User: The target is eukaryotic translation initiation factor 5A from Naegleria.

Target sequence: MSQTHPVQVGTLKKGSYVVVQGRACKIDDYSTSKPGKHGSAKMHIVGVDIFTGKKYEAIAPTSANMDCPFVVKKEYPLMDVSDDGYLTLLTETGDERCDIQVQNSELLNRIKSSFGEDQDVKIITISAMGQEQVMDMKIE

Starting minibinder sequence: PRRIFRMMEYFLRLLENGDEDQRRRIARLMIRFLERRRNDYFDREERREIYRYFRRMLRLLGNNDELRRLFYYFFQ

In silico complex, binder last:
Amino acid sequence: MSQTHPVQVGTLKKGSYVVVQGRACKIDDYSTSKPGKHGSAKMHIVGVDIFTGKKYEAIAPTSANMDCPFVVKKEYPLMDVSDDGYLTLLTETGDERCDIQVQNSELLNRIKSSFGEDQDVKIITISAMGQEQVMDMKIE
Amino acid sequence: PRRIFRMMEYFLRLLENGDEDQRRRIARLMIRFLERRRNDYFDREERREIYRYFRRMLRLLGNNDELRRLFYYFFQ
Repeated sequence: MSQTHPVQVGTLKKGSYVVVQGRACKIDDYSTSKPGKHGSAKMHIVGVDIFTGKKYEAIAPTSANMDCPFVVKKEYPLMDVSDDGYLTLLTETGDERCDIQVQNSELLNRIKSSFGEDQDVKIITISAMGQEQVMDMKIE
Repeated sequence: PRRIFRMMEYFLRLLENGDEDQRRRIARLMIRFLERRRNDYFDREERREIYRYFRRMLRLLGNNDELRRLFYYFFQ
């Protein structure tokens, strides 16, 4: 399964996913310009790395292609959370996974609080380009 | 509803759709999950609901000694 697919630059919009400088990014802003009478239109893209939150920029002709990541969101019922932020999740196949740690401390505190209050917590993960991270939670 | 009931519903759906190997794995997870909660307080209505879930689980799993022992813990 390939990690990316080509998309014509001119079709990209705010909120689209695109690879910028080797990173899976979500487009935060863009602008289009024409360099002179005979140049093709160029798109200046500002992408936010979906995992780190850092901004990256790219410029490409609107007629060219750019690689776009396949972005997968999954939800898991939360079975347990450790003090250091490792989660025990129930998979769709009835297995447990214990291999993922919450990176964001504010999110971890929300998870611990809701779980400690006996609420049904669902964990939302995002995967792209060989990386996976806990990005959100919700109460069902 | 409280997490225990939501989790028991998740487990039952997995059991209904699983093959024999999946059912064995799900049963082990389910038993561990319930064992952690054996000392929790449950009111009379909640205890009735837990009883109904146990009956459904036992029917799907057949003769499972660990689940039967856990059932006795809950309803002493």

Advisor: All structures and binding changes here are computed predictions, unconfirmed by measurement.

User: Suppose the binder acquires R to K at position 36 and Y to E at position 73. R36, in helix 2, grazes target D80, while Y73, in helix 4, has no lasting target contact. Which way would binding move?

Advisor: Upward, most likely, so this design becomes the template for further swaps. K36 forms a salt bridge with target D80, while E73 stays out of contact. Lysine may suit the distance to that acid better, though neither swap is tested alone.

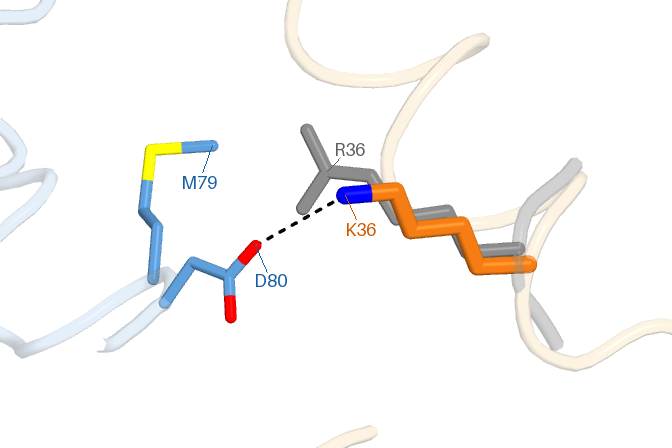
R to K at position 36, with the old side chain gray, the new one orange, and target M79 and D80 blue. These views use one predicted model apiece and draw its polar contacts as dashes; the text counts only contacts that most of the models share.

User: Is a design with R to K at position 3 and R to I at position 32 predicted to bind more strongly? R3, in helix 1, pairs with target D118 and hydrogen-bonds to the target backbone at F115, D118 and Q119. R32 pairs with target E96.

Advisor: No, it appears to bind far more weakly. It has no reliable placement on the target, so its contacts are unknown. Isoleucine cannot keep R32's salt bridge, which may contribute.

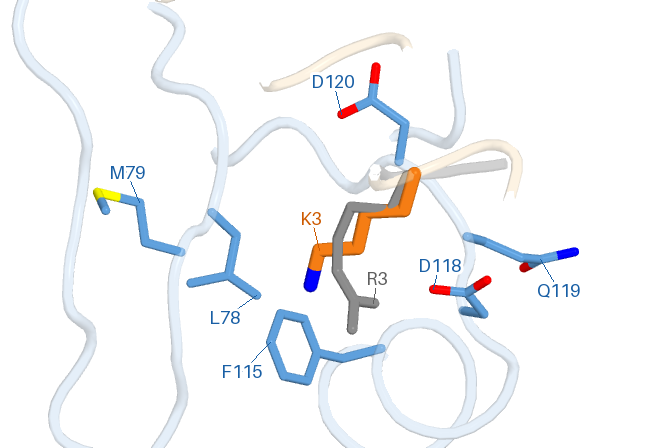
R to K at position 3, overlaid on the template's pose beside target F115, D118 and Q119.

User: Is the interaction likely to be reinforced by L to Q at position 14 and L to H at position 29? L14 rests against target L90 and G94, and L29 against target M79 and E96.

Advisor: No, it is likely to be badly undermined, and no convincing pose emerges. Both leucines become more polar, which probably makes them poorer partners for the target's greasy L90 and M79.

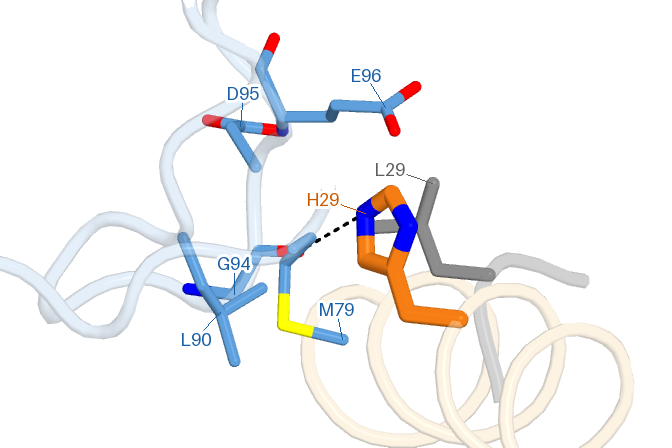
L to H at position 29, with target M79, L90 and E96.

User: Where would binding go with R to K at both positions 2 and 3? R2, in the opening loop, shares target D118 with R3 as a salt-bridge partner.

Advisor: Sharply downward, most likely. K2 only brushes target D118. K3 keeps its bridge but loses the hydrogen bond and packing with target Q119. Charge is unchanged, so arginine's reach or hydrogen bonding seems to matter at one or both positions in this template.

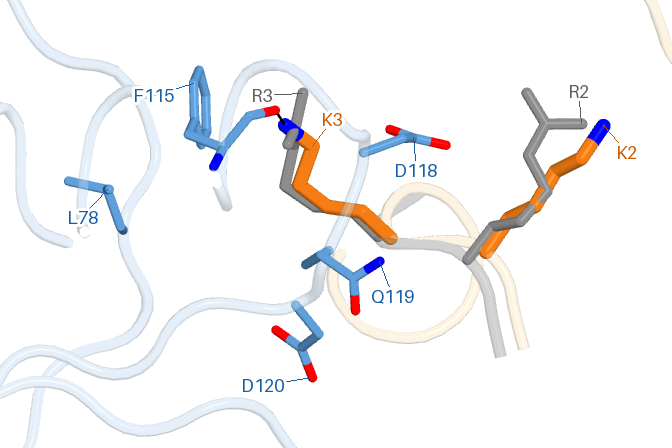
R to K at positions 2 and 3, with target F115, D118 and Q119.

User: Is stronger binding predicted for R to A at position 3 with R to E at position 25? R3 contacts the target loop around D118, and R25, in helix 2, bridges to target D95.

Advisor: No, binding appears much weaker, with no dependable pose. Alanine gives up arginine's side-chain bonds, and glutamate may repel target D95, but their effects cannot be separated here.

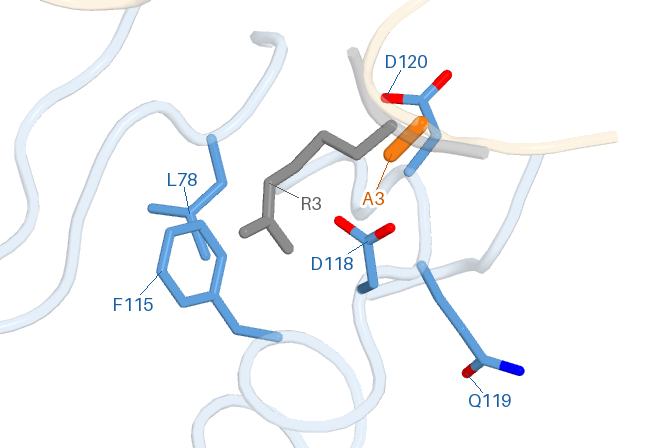
R to A at position 3, overlaid on the template's pose near target F115, D118 and D120.

User: Would R to Y at position 2 and F to W at position 11 reinforce the interaction? R2 pairs with target D118, and F11, in helix 1, lies against target M79 and L90.

Advisor: No, they probably undermine it severely. The binder's placement becomes uncertain. Tyrosine lacks the charge for a salt bridge, and tryptophan may be too bulky for the space phenylalanine fills.

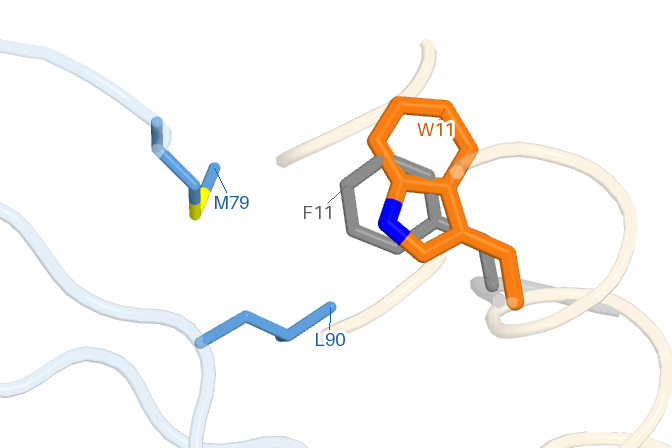
F to W at position 11, overlaid on the template's pose beside target M79 and L90.

User: If the template takes R to I at position 25 and L to V at position 29, which way does binding move? R25 pairs with target D95, and L29 touches target M79 and E96.

Advisor: Far downward, most likely, with no trustworthy pose. Isoleucine removes a charge, and valine has less reach than leucine. Both also branch close to the backbone, which could destabilize helix 2.

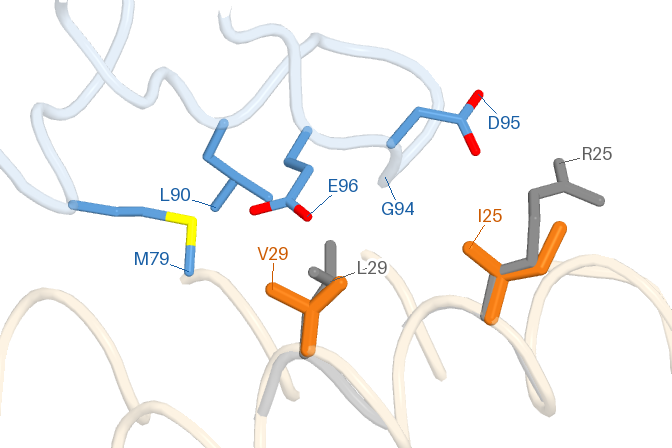
R to I at position 25 and L to V at position 29, overlaid on the template's pose near target M79, D95 and E96.

User: Is a design with R to I at position 3 and F to M at position 33 expected to bind more tightly? R3 bonds to the target around D118, and F33, in helix 2, leans on target M79.

Advisor: No, it appears to bind far more loosely. No settled pose is available to explain why. Losing arginine's polar bonds or phenylalanine's flat ring could each play a part.

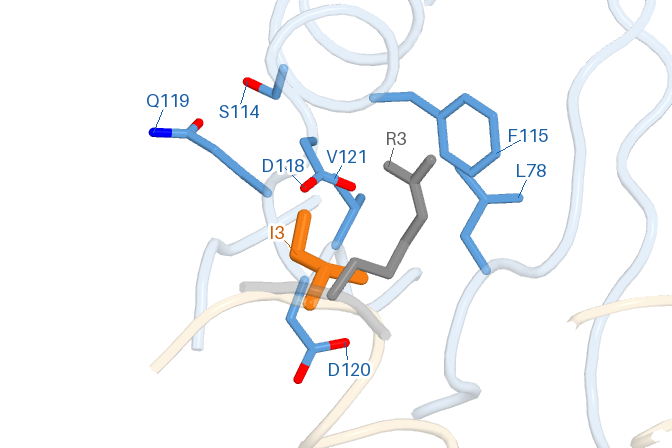
R to I at position 3, overlaid on the template's pose near target F115, D118 and Q119.

User: Is the interaction likely to be reinforced by F to Y at position 33 and D to K at position 40? F33 touches target M79, while D40, in a loop, has no stable target partner.

Advisor: Yes, likely reinforced, and this design becomes the template. Y33 still covers target M79, and K40 forms a salt bridge with target D118. Binder R37 gains a hydrogen bond to the backbone of target M79, while binder Y10 loses its bond to target K122. Trading an acid for a base near an acidic loop plausibly helps, though tyrosine may contribute too.

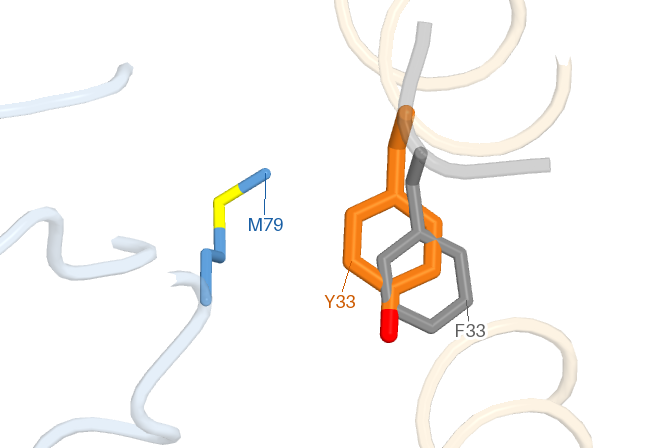
F to Y at position 33, with target M79.

User: Which direction would binding take with Y to D at position 10 and R to E at position 25? Y10 lies against target P77, D120 and K122, hydrogen-bonding to that aspartate. R25 pairs with target D95.

Advisor: Steeply downward, most likely, and the pose is unresolved. Each swap would bring an acid toward a target aspartate, so repulsion is a reasonable guess, along with lost ring packing.

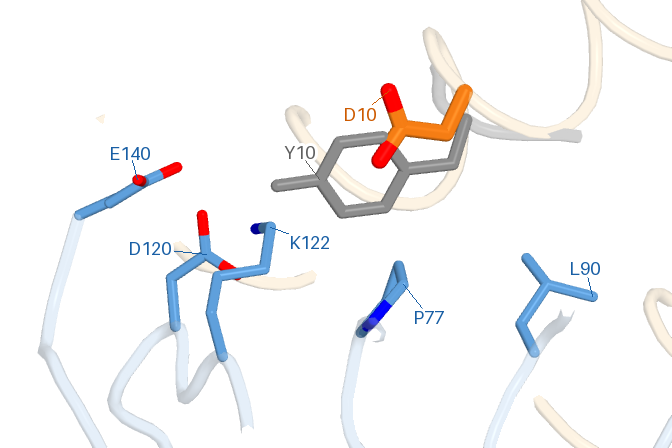
Y to D at position 10, with target P77, D120 and K122.

User: Is binding predicted to strengthen with M to I at position 7 and L to K at position 14? Both lie in helix 1, M7 against target M79 and L14 against target L90 and G94.

Advisor: No, it appears to weaken greatly, leaving no credible placement. Burying lysine's charge against target L90 would probably be costly, and isoleucine may fit less well than flexible methionine.

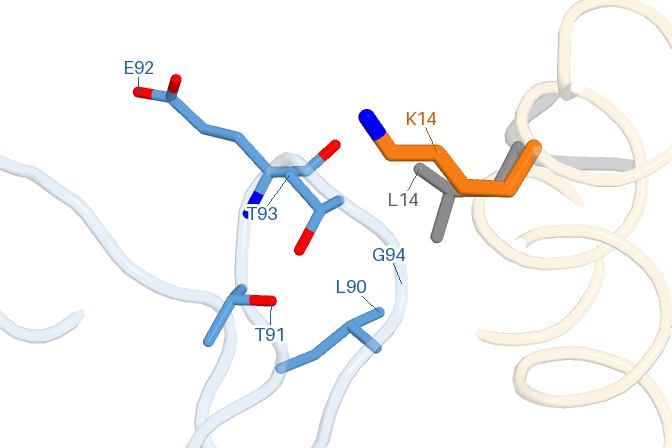
L to K at position 14, overlaid on the template's pose near target L90, E92 and G94.

User: Are F to M at position 11 and R to H at position 25 likely to reinforce the interaction? F11 sits on target L90, and R25 bridges to target D95.

Advisor: No, they likely undermine it heavily. M11 only skims target M79 and L90. H25 hydrogen-bonds to target D95 and the backbone of target G94, but the salt bridge is gone. Binder L14 shifts from target G94 to E92, and binder R37 loses its backbone partner. The new bonds apparently cannot offset the lost packing and charge pairing.

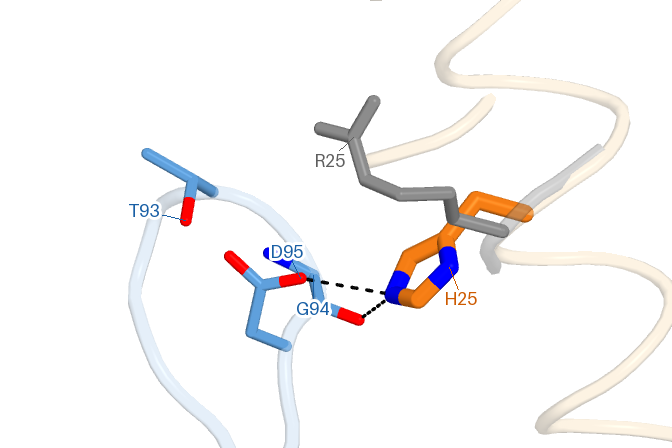
R to H at position 25, with target T93, G94 and D95.

User: Suppose the template acquires R to M at position 25, which pairs with target D95, and L to D at position 29, which touches target M79 and E96. Where does binding go?

Advisor: A long way down, most likely, with no reliable pose. Methionine cannot form the salt bridge, and aspartate would replace a greasy contact with a charge that may repel target E96.

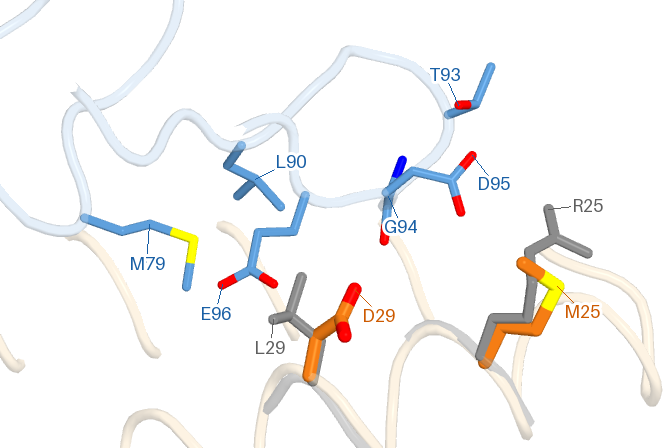
R to M at position 25 and L to D at position 29, overlaid on the template's pose near target M79, D95 and E96.

User: Is a design with R to K at position 3 and M to F at position 7 predicted to bind more strongly? R3 contacts target F115 and D118 through D120, and M7 meets target M79.

Advisor: No, it appears far weaker, and its placement is uncertain. A rigid ring may crowd position 7. Lysine at position 3 again accompanies a large drop, but always alongside another swap.

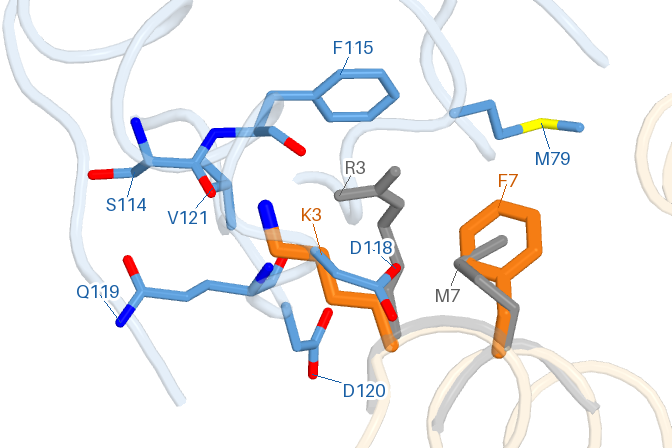
R to K at position 3 and M to F at position 7, overlaid on the template's pose near target M79, F115 and D118.

User: Would the interaction be reinforced by R to K at position 2 and L to H at position 29? R2 pairs with target D118, and L29 rests on target M79 and E96.

Advisor: No, it is likely to be greatly undermined, with no clear pose. Both swaps also occur in earlier designs that fare poorly. Shorter reach toward target D118 and poorer packing against target M79 are both possible causes.

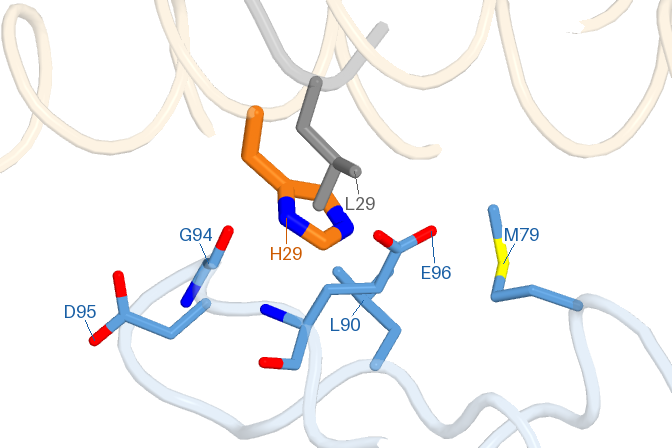
L to H at position 29, with target M79, D95 and E96.

User: Which way would binding move with R to A at position 3 and Y to R at position 10? R3 contacts target F115 and D118 through D120, while Y10 touches target P77, D120 and K122.

Advisor: Upward, most likely, making this the template. A3 keeps the backbone hydrogen bond to target D118 and still touches target D120. R10 lies against target P77 and L90 and forms a salt bridge with target D120, despite the nearby positive charge of target K122. Binder R6 loses its bridge to that aspartate, and binder K36 regains its bridge to target D80.

Arginine at position 3 is thus dispensable here, perhaps because R10 compensates. That also casts suspicion on glutamate at position 25 in the earlier design containing A3.

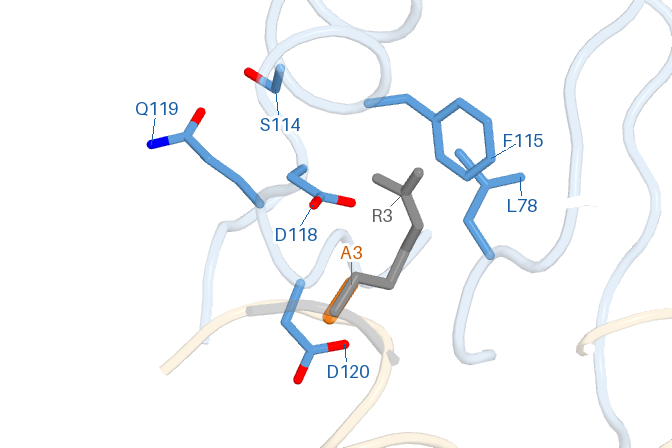
R to A at position 3, with target F115, D118 and D120.

User: Is tighter binding predicted for R to F at position 25 with L to M at position 29? R25 bridges to target D95, and L29 touches target M79 and E96.

Advisor: No, binding appears much weaker. F25 only grazes target G94, D95 and E96, while M29 keeps leucine's partners and adds target L90. Binder F11 gains contact with target M79, but binder A3 and I26 lose target D120 and G94, respectively. The missing salt bridge is a plausible cause, though methionine may share responsibility.

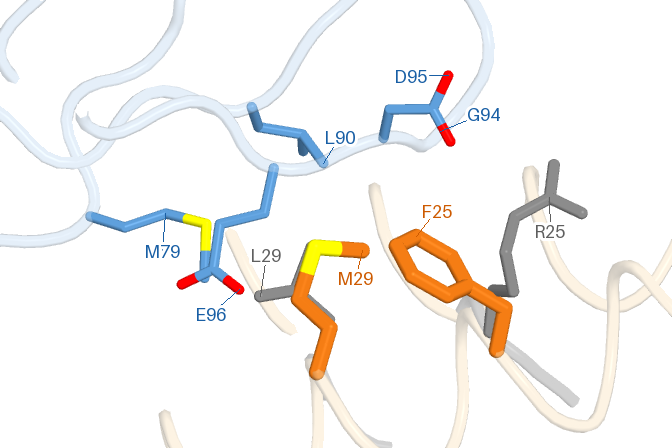
R to F at position 25 and L to M at position 29, with target M79, L90, D95 and E96.

User: Is the interaction likely to be reinforced by L to E at position 29 and R to K at position 32? L29 lies against target M79 and E96, and R32 pairs with that same glutamate.

Advisor: No, it is likely to be severely undermined. K32 preserves the salt bridge, but E29 leaves target M79 and sits against the target's acidic D95 and E96. Repulsion from the latter and lost hydrophobic packing seem the likeliest reasons.

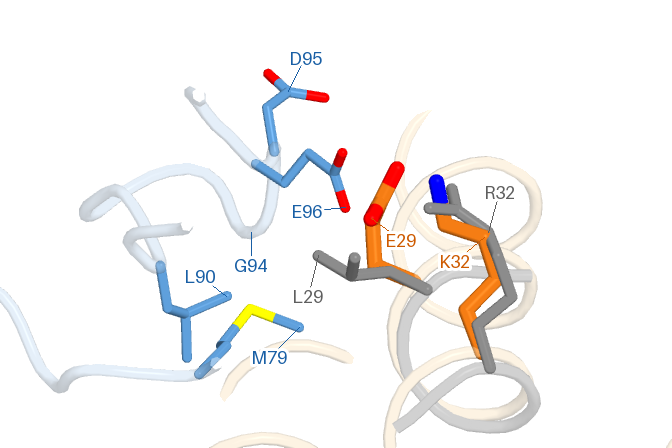
L to E at position 29 and R to K at position 32, with target M79, D95 and E96.

User: Which design is best overall, and what does this target want from a binder?

Advisor: The current template is best, and is predicted to bind far better than the start: PRAIFRMMERFLRLLENGDEDQRRRIARLMIRYLEKRRNKYFDREERREIYRYFRRMLRLLGNNDELRRLFYEFFQ

It carries R to A at position 3, Y to R at position 10, F to Y at position 33, R to K at position 36, D to K at position 40 and Y to E at position 73.

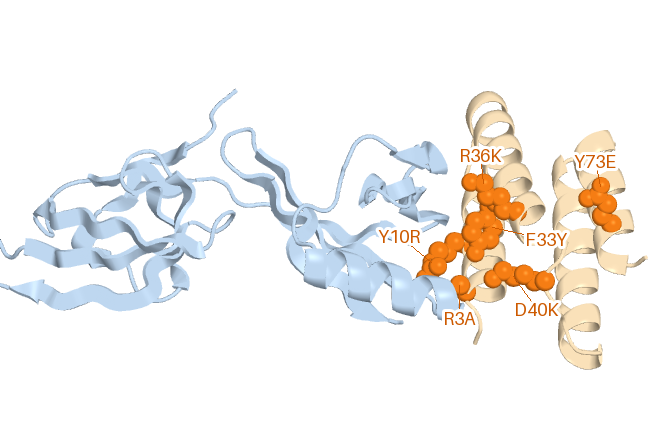
The final complex, with the target pale blue, the binder pale orange and the side chains that differ from the start as orange spheres.

The predictions favor a hydrophobic center on binder helices 1 and 2, bordered by positive charge. In the center, binder M7, F11, L14, I26, L29 and Y33 cover target P77, M79, L90 and G94. Around it, long basic side chains meet acids: binder R2 and K40 with target D118, R10 with target D120, R25 with target D95, R32 with target E96, and K36 with target D80. Position 3 can be small, at least alongside R10, since its backbone supplies a hydrogen bond.

Swaps always come in pairs, so rules for single positions remain inferences. The predictions most consistently favor keeping arginine at 25 and leucine at 29. They also favor retaining arginine at 2, methionine at 7 and phenylalanine at 11, and avoiding polar side chains at 14 and acids at 10, 25 or 29, where the target already presents negative charge.